How does a small helical protein grip a surface made mostly of other helices? The site here, on a DUF3227 domain-containing protein from an unclassified Candidatus Bathyarchaeota archaeon, mixes leucines, isoleucines and phenylalanines with polar side chains and stretches of loop. A binder has to shield the oily parts from water without crowding them or stranding a charge.

The target sequence: MLKRDFEKILLEAVDEGLSSLGESSKEAIYFHLDKNFNVKKHEIPDKIETFTGAVENIFGLGANFLEIAIMIQLHAKVSQRAKWHVSRDLTFTEYVTVAKQSLLHENKPKKANGMMAQCGEIMAKT

The starting binder, 72 residues long: SDRLTKREIKAFIEVVEEFPGEPNKRGIKILKKLEANVGTEEGEKIYKKNEKFLKKLLQDLFAELLVRKFYN

This is the structural model for those sequences.
């Protein structure tokens, strides 16, 4: 069930990205997503655009940090399971869409990945 | 360092710049040095020396944003 596998992977990446803020802030974010934006934690993969809008509403410019932190976690998890290439210029929700498509096409081997490694996140960690 | 990527450092600077204060000015100086030294041993030294300060700064800023959003 590749779709359910992707949803678990995405939710793990969200949880790990938010953990950088400390556990108290992470739990507060989940609480307010549920109470003020009608997004329960387990619904985040199905409501990723609503989640993104809520985080941007709550944090303004700070949302960019969180979205990047989540994308870094998601990139690592997808790269363990599939070869993919993805532009660094994608929005968070576009990035999630490409990540999902890459895992759904797992049985179609592809050329070496494209531009994801040319910038910041992976090169900075290596 | 393996804790903050260059993109995260740039985004962190943007958040810190929205809040005046002496800890934030120090934070920006450190983050700019880290940005310039990402992937080097000097960057690792800077991160290790300042790790607790940067974590507290990040967590305090996001906690403050939550308070402002839901309690103001």
């Amino acid at each position: 069930m590749l779709k359910r596998d992707f949803e678990k992977i995405l939710l793990e990446a969200v949880d790990e990205g938010l953990s950088s803020l400390g556990e108290s802030s992470k739990e507060a974010i989940y609480f307010h997503l549920d109470k003020n934006f009608n997004v329960k934690k387990h619904e985040i993969p199905d409501k990723i655009e609503t989640f993104t809008g809520a985080v941007e509403n709550i944090f303004g410019l700070g949302a960019n940090f969180l979205e990047i932190a989540i994308m870094i976690q998601l990139h690592a998890k997808v790269s363990q399971r599939a070869k993919w290439h993805v532009s660094r210029d994608l929005t968070f929700t576009e990035y999630v869409t490409v990540a999902k498509q890459s895992l759904l096409h797992e049985n179609k081997p592809k050329k070496a990945n494209g531009m994801m490694a040319q910038c910041g996140e992976i090169m900075a960690k290596t | 360092s393996d804790r903050l990527t260059k993109r995260e450092i740039k985004a962190f600077i943007e958040v810190v710049e929205e809040f005046p204060g002496e800890p934030n000015k120090r934070g920006i100086k450190i983050l700019k040095k880290l940005e310039a030294n990402v992937g080097t041993e000097e960057g690792e030294k800077i991160y290790k020396k300042n790790e607790k300060f940067l974590k507290k700064l990040l967590q305090d800023l996001f906690a403050e944003l939550l308070v402002r959003k839901f309690y103001n």

The binder meets the target with its first and third helices. Every structure here is computed, and so is every verdict on binding; nothing is measured. Each mutant is built from the running best and compared with it.

Are R to L at position 7 and L to M at position 65 likely to strengthen binding? Yes, the prediction improves. On the binder's first helix, R7 lies against the target's I68, whereas the new leucine meets I122. On the third helix, M65 keeps the old contact with target F59. Binder V15 loses touch with target G62. Trading a charge for a hydrocarbon beside isoleucines may help, but either mutation could be responsible. Both carry forward in the new running best.

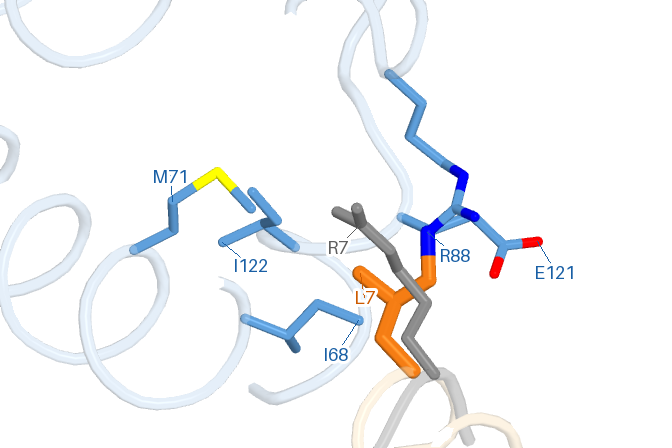
R to L at position 7 near target I68 and I122, with the old side chain in gray, the new one in orange and target residues in blue. Dashes in these pictures mark polar contacts in a single prediction; some don't hold up in repeat predictions, and the text doesn't count them.

Is binding gained or reduced with L to K at position 66? It is sharply reduced in the prediction. Binder L66, on the third helix, rests against the target's S25, I29 and F59. With lysine, the model cannot place the binder reliably, so there are no new contacts to read. The likely trouble is the cost of pulling a charged group out of water into a mostly oily patch.

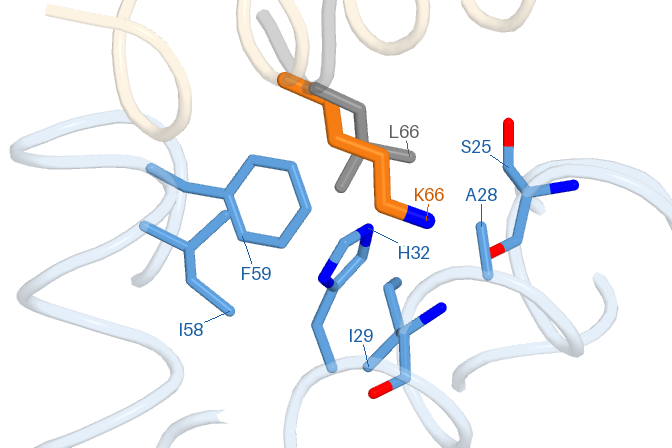
L to K at position 66, laid onto the earlier design's pose, among target S25, I29 and F59.

With K to S at position 6 and F to I at position 62, does the binder become less sticky? Yes, it is predicted to be far less sticky. Neither residue at position 6 has a lasting contact with the target. Binder F62, however, spreads its ring from the third helix across target L21, F59, G62, F65 and L66, and isoleucine reaches only L21 and F59. Binder Q59 picks up target G22. Suspicion falls on the lost ring, though this pair alone cannot settle it.

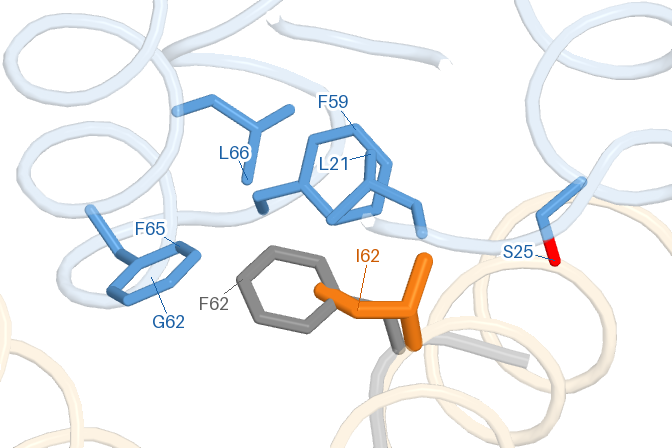
F to I at position 62, with target L21, F59, G62, F65 and L66.

Which direction does affinity move with F to I at position 62 alone? Steeply downward, by the computation, so this mutation needs no help from position 6. Isoleucine again keeps only target L21 and F59. The binder shifts: its V15 and Q59 find target G62 and G22, while its T5 and L58 leave I72 and L21. Glycine has no side chain, so target G62 probably leaves room that a broad ring fills and a shorter, branched residue cannot.

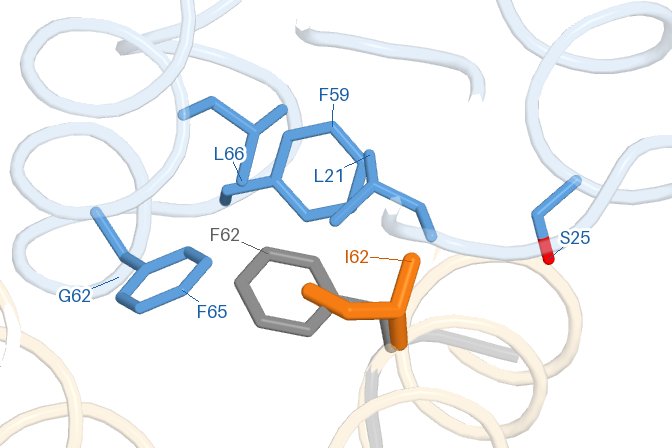
The lone F to I mutation at position 62, with target L21, G62 and F65.

Would a mutant with L to A at position 58 and Q to I at position 59 bind better or worse than the running best? Much worse, the model says. These third-helix neighbors both touch the target's L21, and binder L58 also covers S20 and F65. The mutant has no trustworthy bound position. Alanine would leave hydrophobic surface uncovered, and isoleucine gives up glutamine's ability to hydrogen bond through its side chain, but their effects cannot be separated.

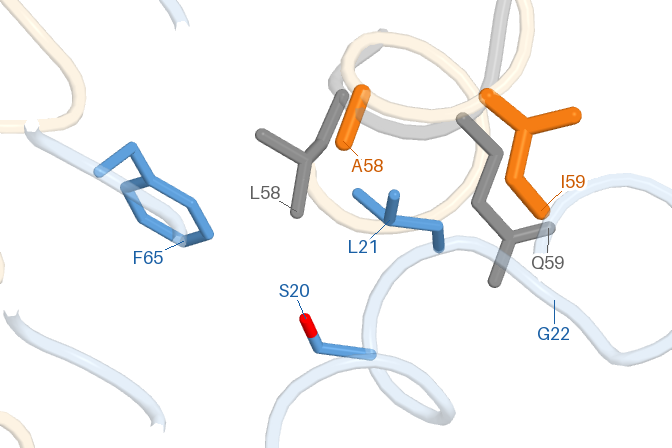
L to A at position 58 and Q to I at position 59, laid onto the earlier design's pose, near target S20, L21 and F65.

With L to R at position 7 and M to F at position 65, does the binder hold on as well as before? No, its predicted hold is far weaker. The restored arginine moves from target I122 back to I68. The binder's new phenylalanine touches target F59, as methionine does, while binder K69 loses its packing against N57 and binder Q59 gains G22. A rigid ring may fit less easily than a flexible methionine, though the arginine could share the blame.

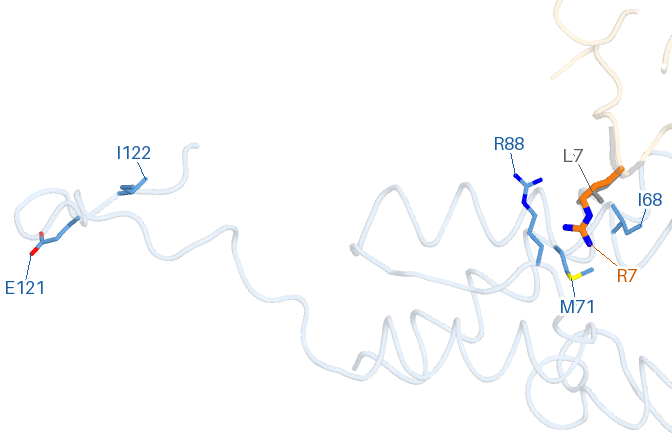
L to R at position 7, with target I68, R88 and I122.

Is L to M at position 66 likely to strengthen binding? No, it is predicted to be neutral. Methionine keeps leucine's contacts with target S25, I29 and F59 and adds A28. Set beside the lysine result, this suggests that the patch wants a nonpolar side chain and allows some freedom of shape. Leucine stays.

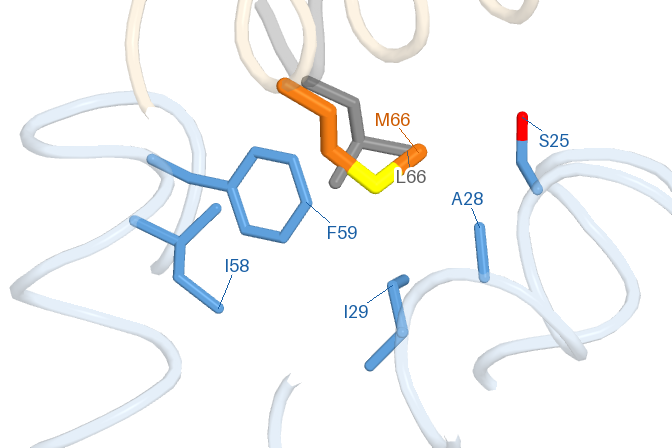
L to M at position 66, with target S25, A28, I29 and F59.

Is binding gained or reduced with E to M at position 18 and F to L at position 70? Reduced, according to the model. Binder E18, on the first helix, leans on target L61, whereas methionine only grazes F59, L61 and G62. Near the end of the third helix, F70 touches target H32 and I58, and leucine keeps only H32. Binder L58 also slips off target L21. Both mutated positions pack less well, so either could account for the drop.

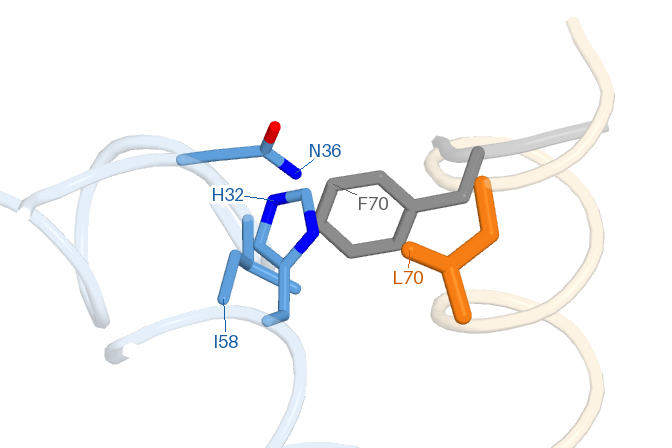
F to L at position 70, with target H32, N36 and I58.

With E to M at position 8 and K to T at position 69, does the binder become less sticky? No, it is expected to be about equally sticky. On the first helix, E8 touches target F65 and I72, and methionine adds I68 and A69. On the third, K69 hydrogen bonds to target N57, while threonine bonds to the backbone of I58 instead. The binder shifts, and its R3 forms a salt bridge with target D89. A gain may be offsetting a loss, or both mutations may be neutral. Neither is kept.

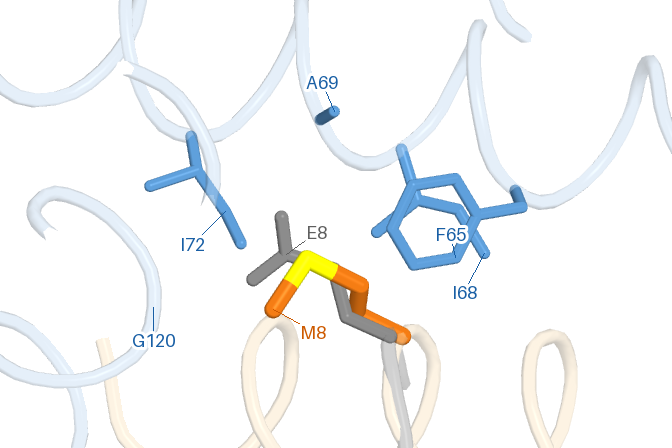
E to M at position 8, with the old binder laid onto the new pose, near target F65, I68, A69 and I72.

Which direction does affinity move with A to E at position 63? In the prediction, it stays about where it is. Alanine and glutamate alike only brush the target's S25 from the third helix. The charge can presumably remain in water at this edge of the interface, where it neither costs nor earns much.

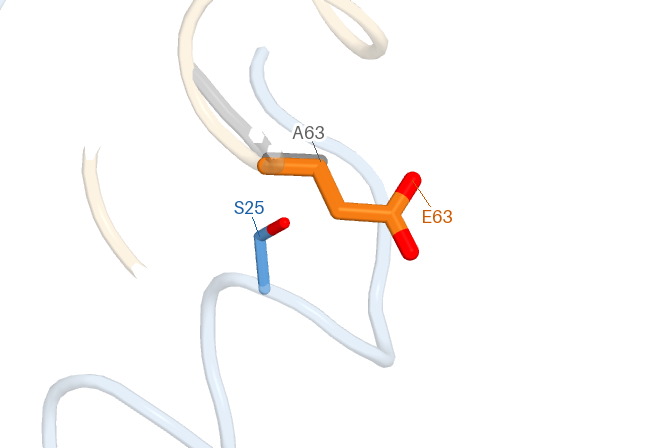
A to E at position 63, beside target S25.

Would L to R at position 7 with A to F at position 11 bind better or worse than the running best? The computed binding is much worse. Arginine again trades target I122 for I68. One helical turn along, binder A11 sits against target F65, while phenylalanine lies on N64 and I68 instead. Binder T5 and E18 lose target I72 and L61. The ring may be wedging the first helix away, although it is not the only mutation.

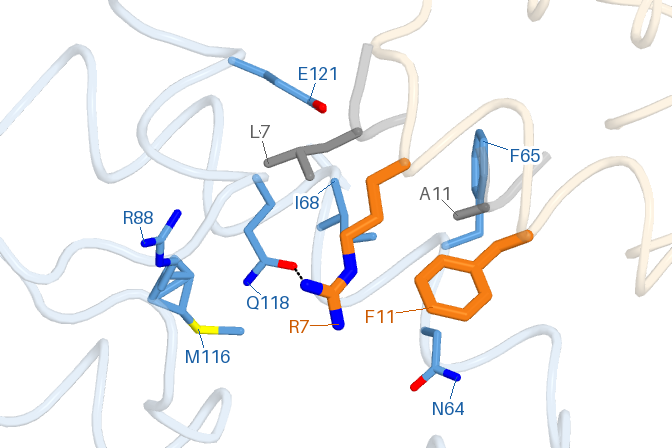
L to R at position 7 and A to F at position 11, near target N64, F65 and I68.

With only A to I at position 11, does the binder hold on as well as before? No, the modelled hold is far weaker. Isoleucine keeps alanine's contact with target F65 and adds N64, but binder T5 again loses I72. Both larger residues tried here come with a steep fall, which suggests that the helix passes too close to the target to accept bulk.

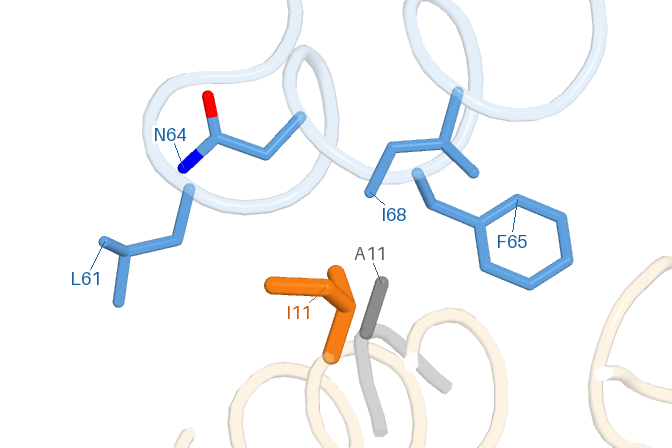
A to I at position 11, with target L61, N64, F65 and I68.

Is E to L at position 8 likely to strengthen binding? Yes, that is the prediction. Where glutamate touches target F65 and I72, leucine also takes in I68, A69 and M123. The binder settles differently: its T5 leaves target I72, its L4 meets I72 and H75, and its R3 forms a salt bridge with D89. Replacing a carboxylate with a well-fitting hydrocarbon in this oily hollow is the probable benefit. Methionine makes similar contacts without a net gain, but comes paired with a second mutation. This mutant becomes the running best.

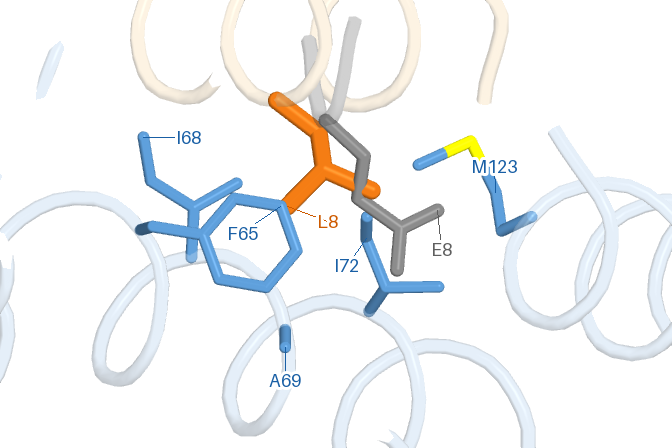
E to L at position 8, among target F65, I68, A69, I72 and M123.

Is binding gained or reduced with L to Y at position 8 and I to Y at position 9? Neither; the prediction is about unchanged. Tyrosine at position 8 keeps target F65, I68 and I72 but gives up A69 and M123. Position 9 makes no regular contact before or after. The ring's broad face may make up for its shorter reach across the hollow, though the contacts alone do not explain the tie. The running best stays.

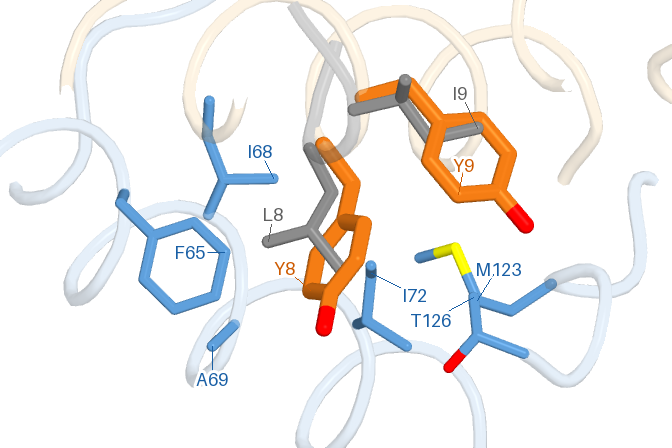
L to Y at position 8 and I to Y at position 9, near target F65, I68, I72 and M123.

With L to V at position 8 and F to V at position 62, does the binder become less sticky? Yes, much less sticky in the model. Of leucine's partners on the target, V8 retains only F65 and I68, and of phenylalanine's, V62 retains only F59. The binder shifts, and its L4 and L7 lose their contacts with target I72, H75 and I68. Valine seems too short to fill these spaces, although the isoleucine result suggests that position 62 alone could explain the fall.

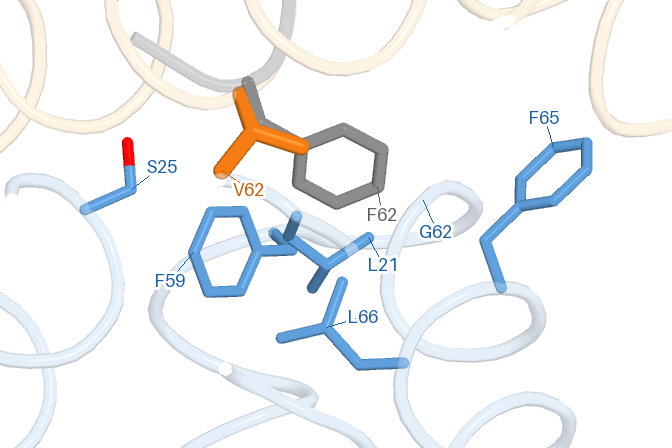
F to V at position 62, with target L21, F59, G62 and F65.

Which direction does affinity move with L to R at position 7 and Y to L at position 47? Neither way, as far as the prediction shows. Binder L7 now rests on target I68. Arginine keeps that contact, reaches D89 and hydrogen bonds to the backbone of L90. On the third helix, Y47 touches target K125, and leucine lets it go. In this pose arginine finds polar partners, which may be why it is tolerated, so its presence in earlier steep falls does not prove it harmful. Neither mutation is kept.

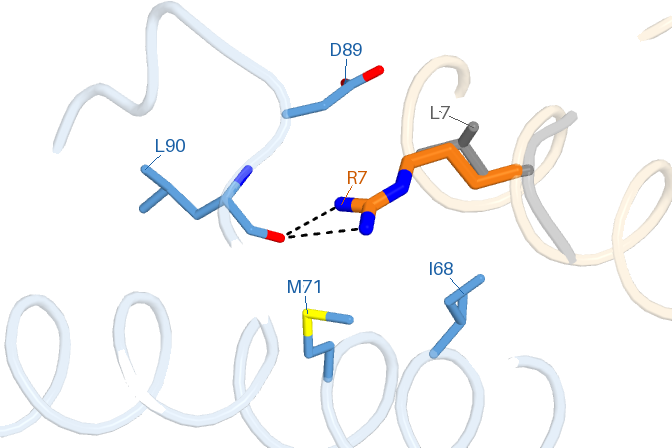
L to R at position 7, with target I68, D89 and L90.

The best design overall carries R to L at position 7, E to L at position 8 and L to M at position 65. It is predicted to bind better than the start, and its interface is modelled with confidence.

Its sequence: SDRLTKLLIKAFIEVVEEFPGEPNKRGIKILKKLEANVGTEEGEKIYKKNEKFLKKLLQDLFAEMLVRKFYN

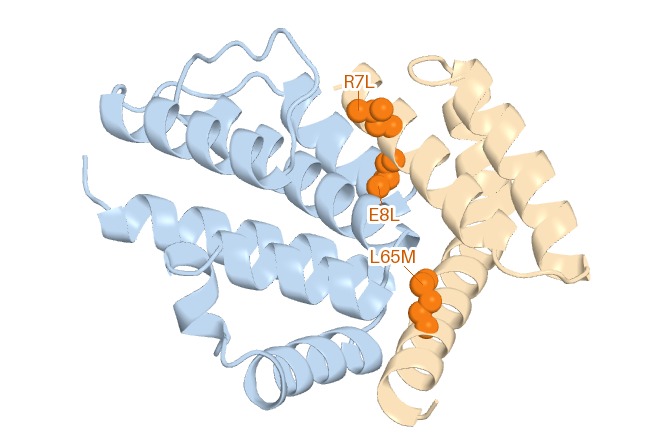
The whole final complex, with the target in pale blue, the binder in pale orange and the side chains that differ from the start as orange spheres.

What does this target want? The predictions favor well-fitted hydrophobic side chains around its L21, F59, F65 and I72. On the binder's third helix, that means a phenylalanine ring at position 62 and leucine or methionine at 66. They also favor keeping L58, Q59, M65 and F70, though those are changed only in pairs. On the first helix, they favor a small alanine at 11 and leucine at 8, where tyrosine also appears acceptable. Binder R3 and K69 supply polar links to target D89 and N57, while positions 7 and 63 can accommodate a charge in the right setting. The predictions argue against shrinking position 62, adding bulk at 11, and putting a charge into the oily patches that face 8 and 66.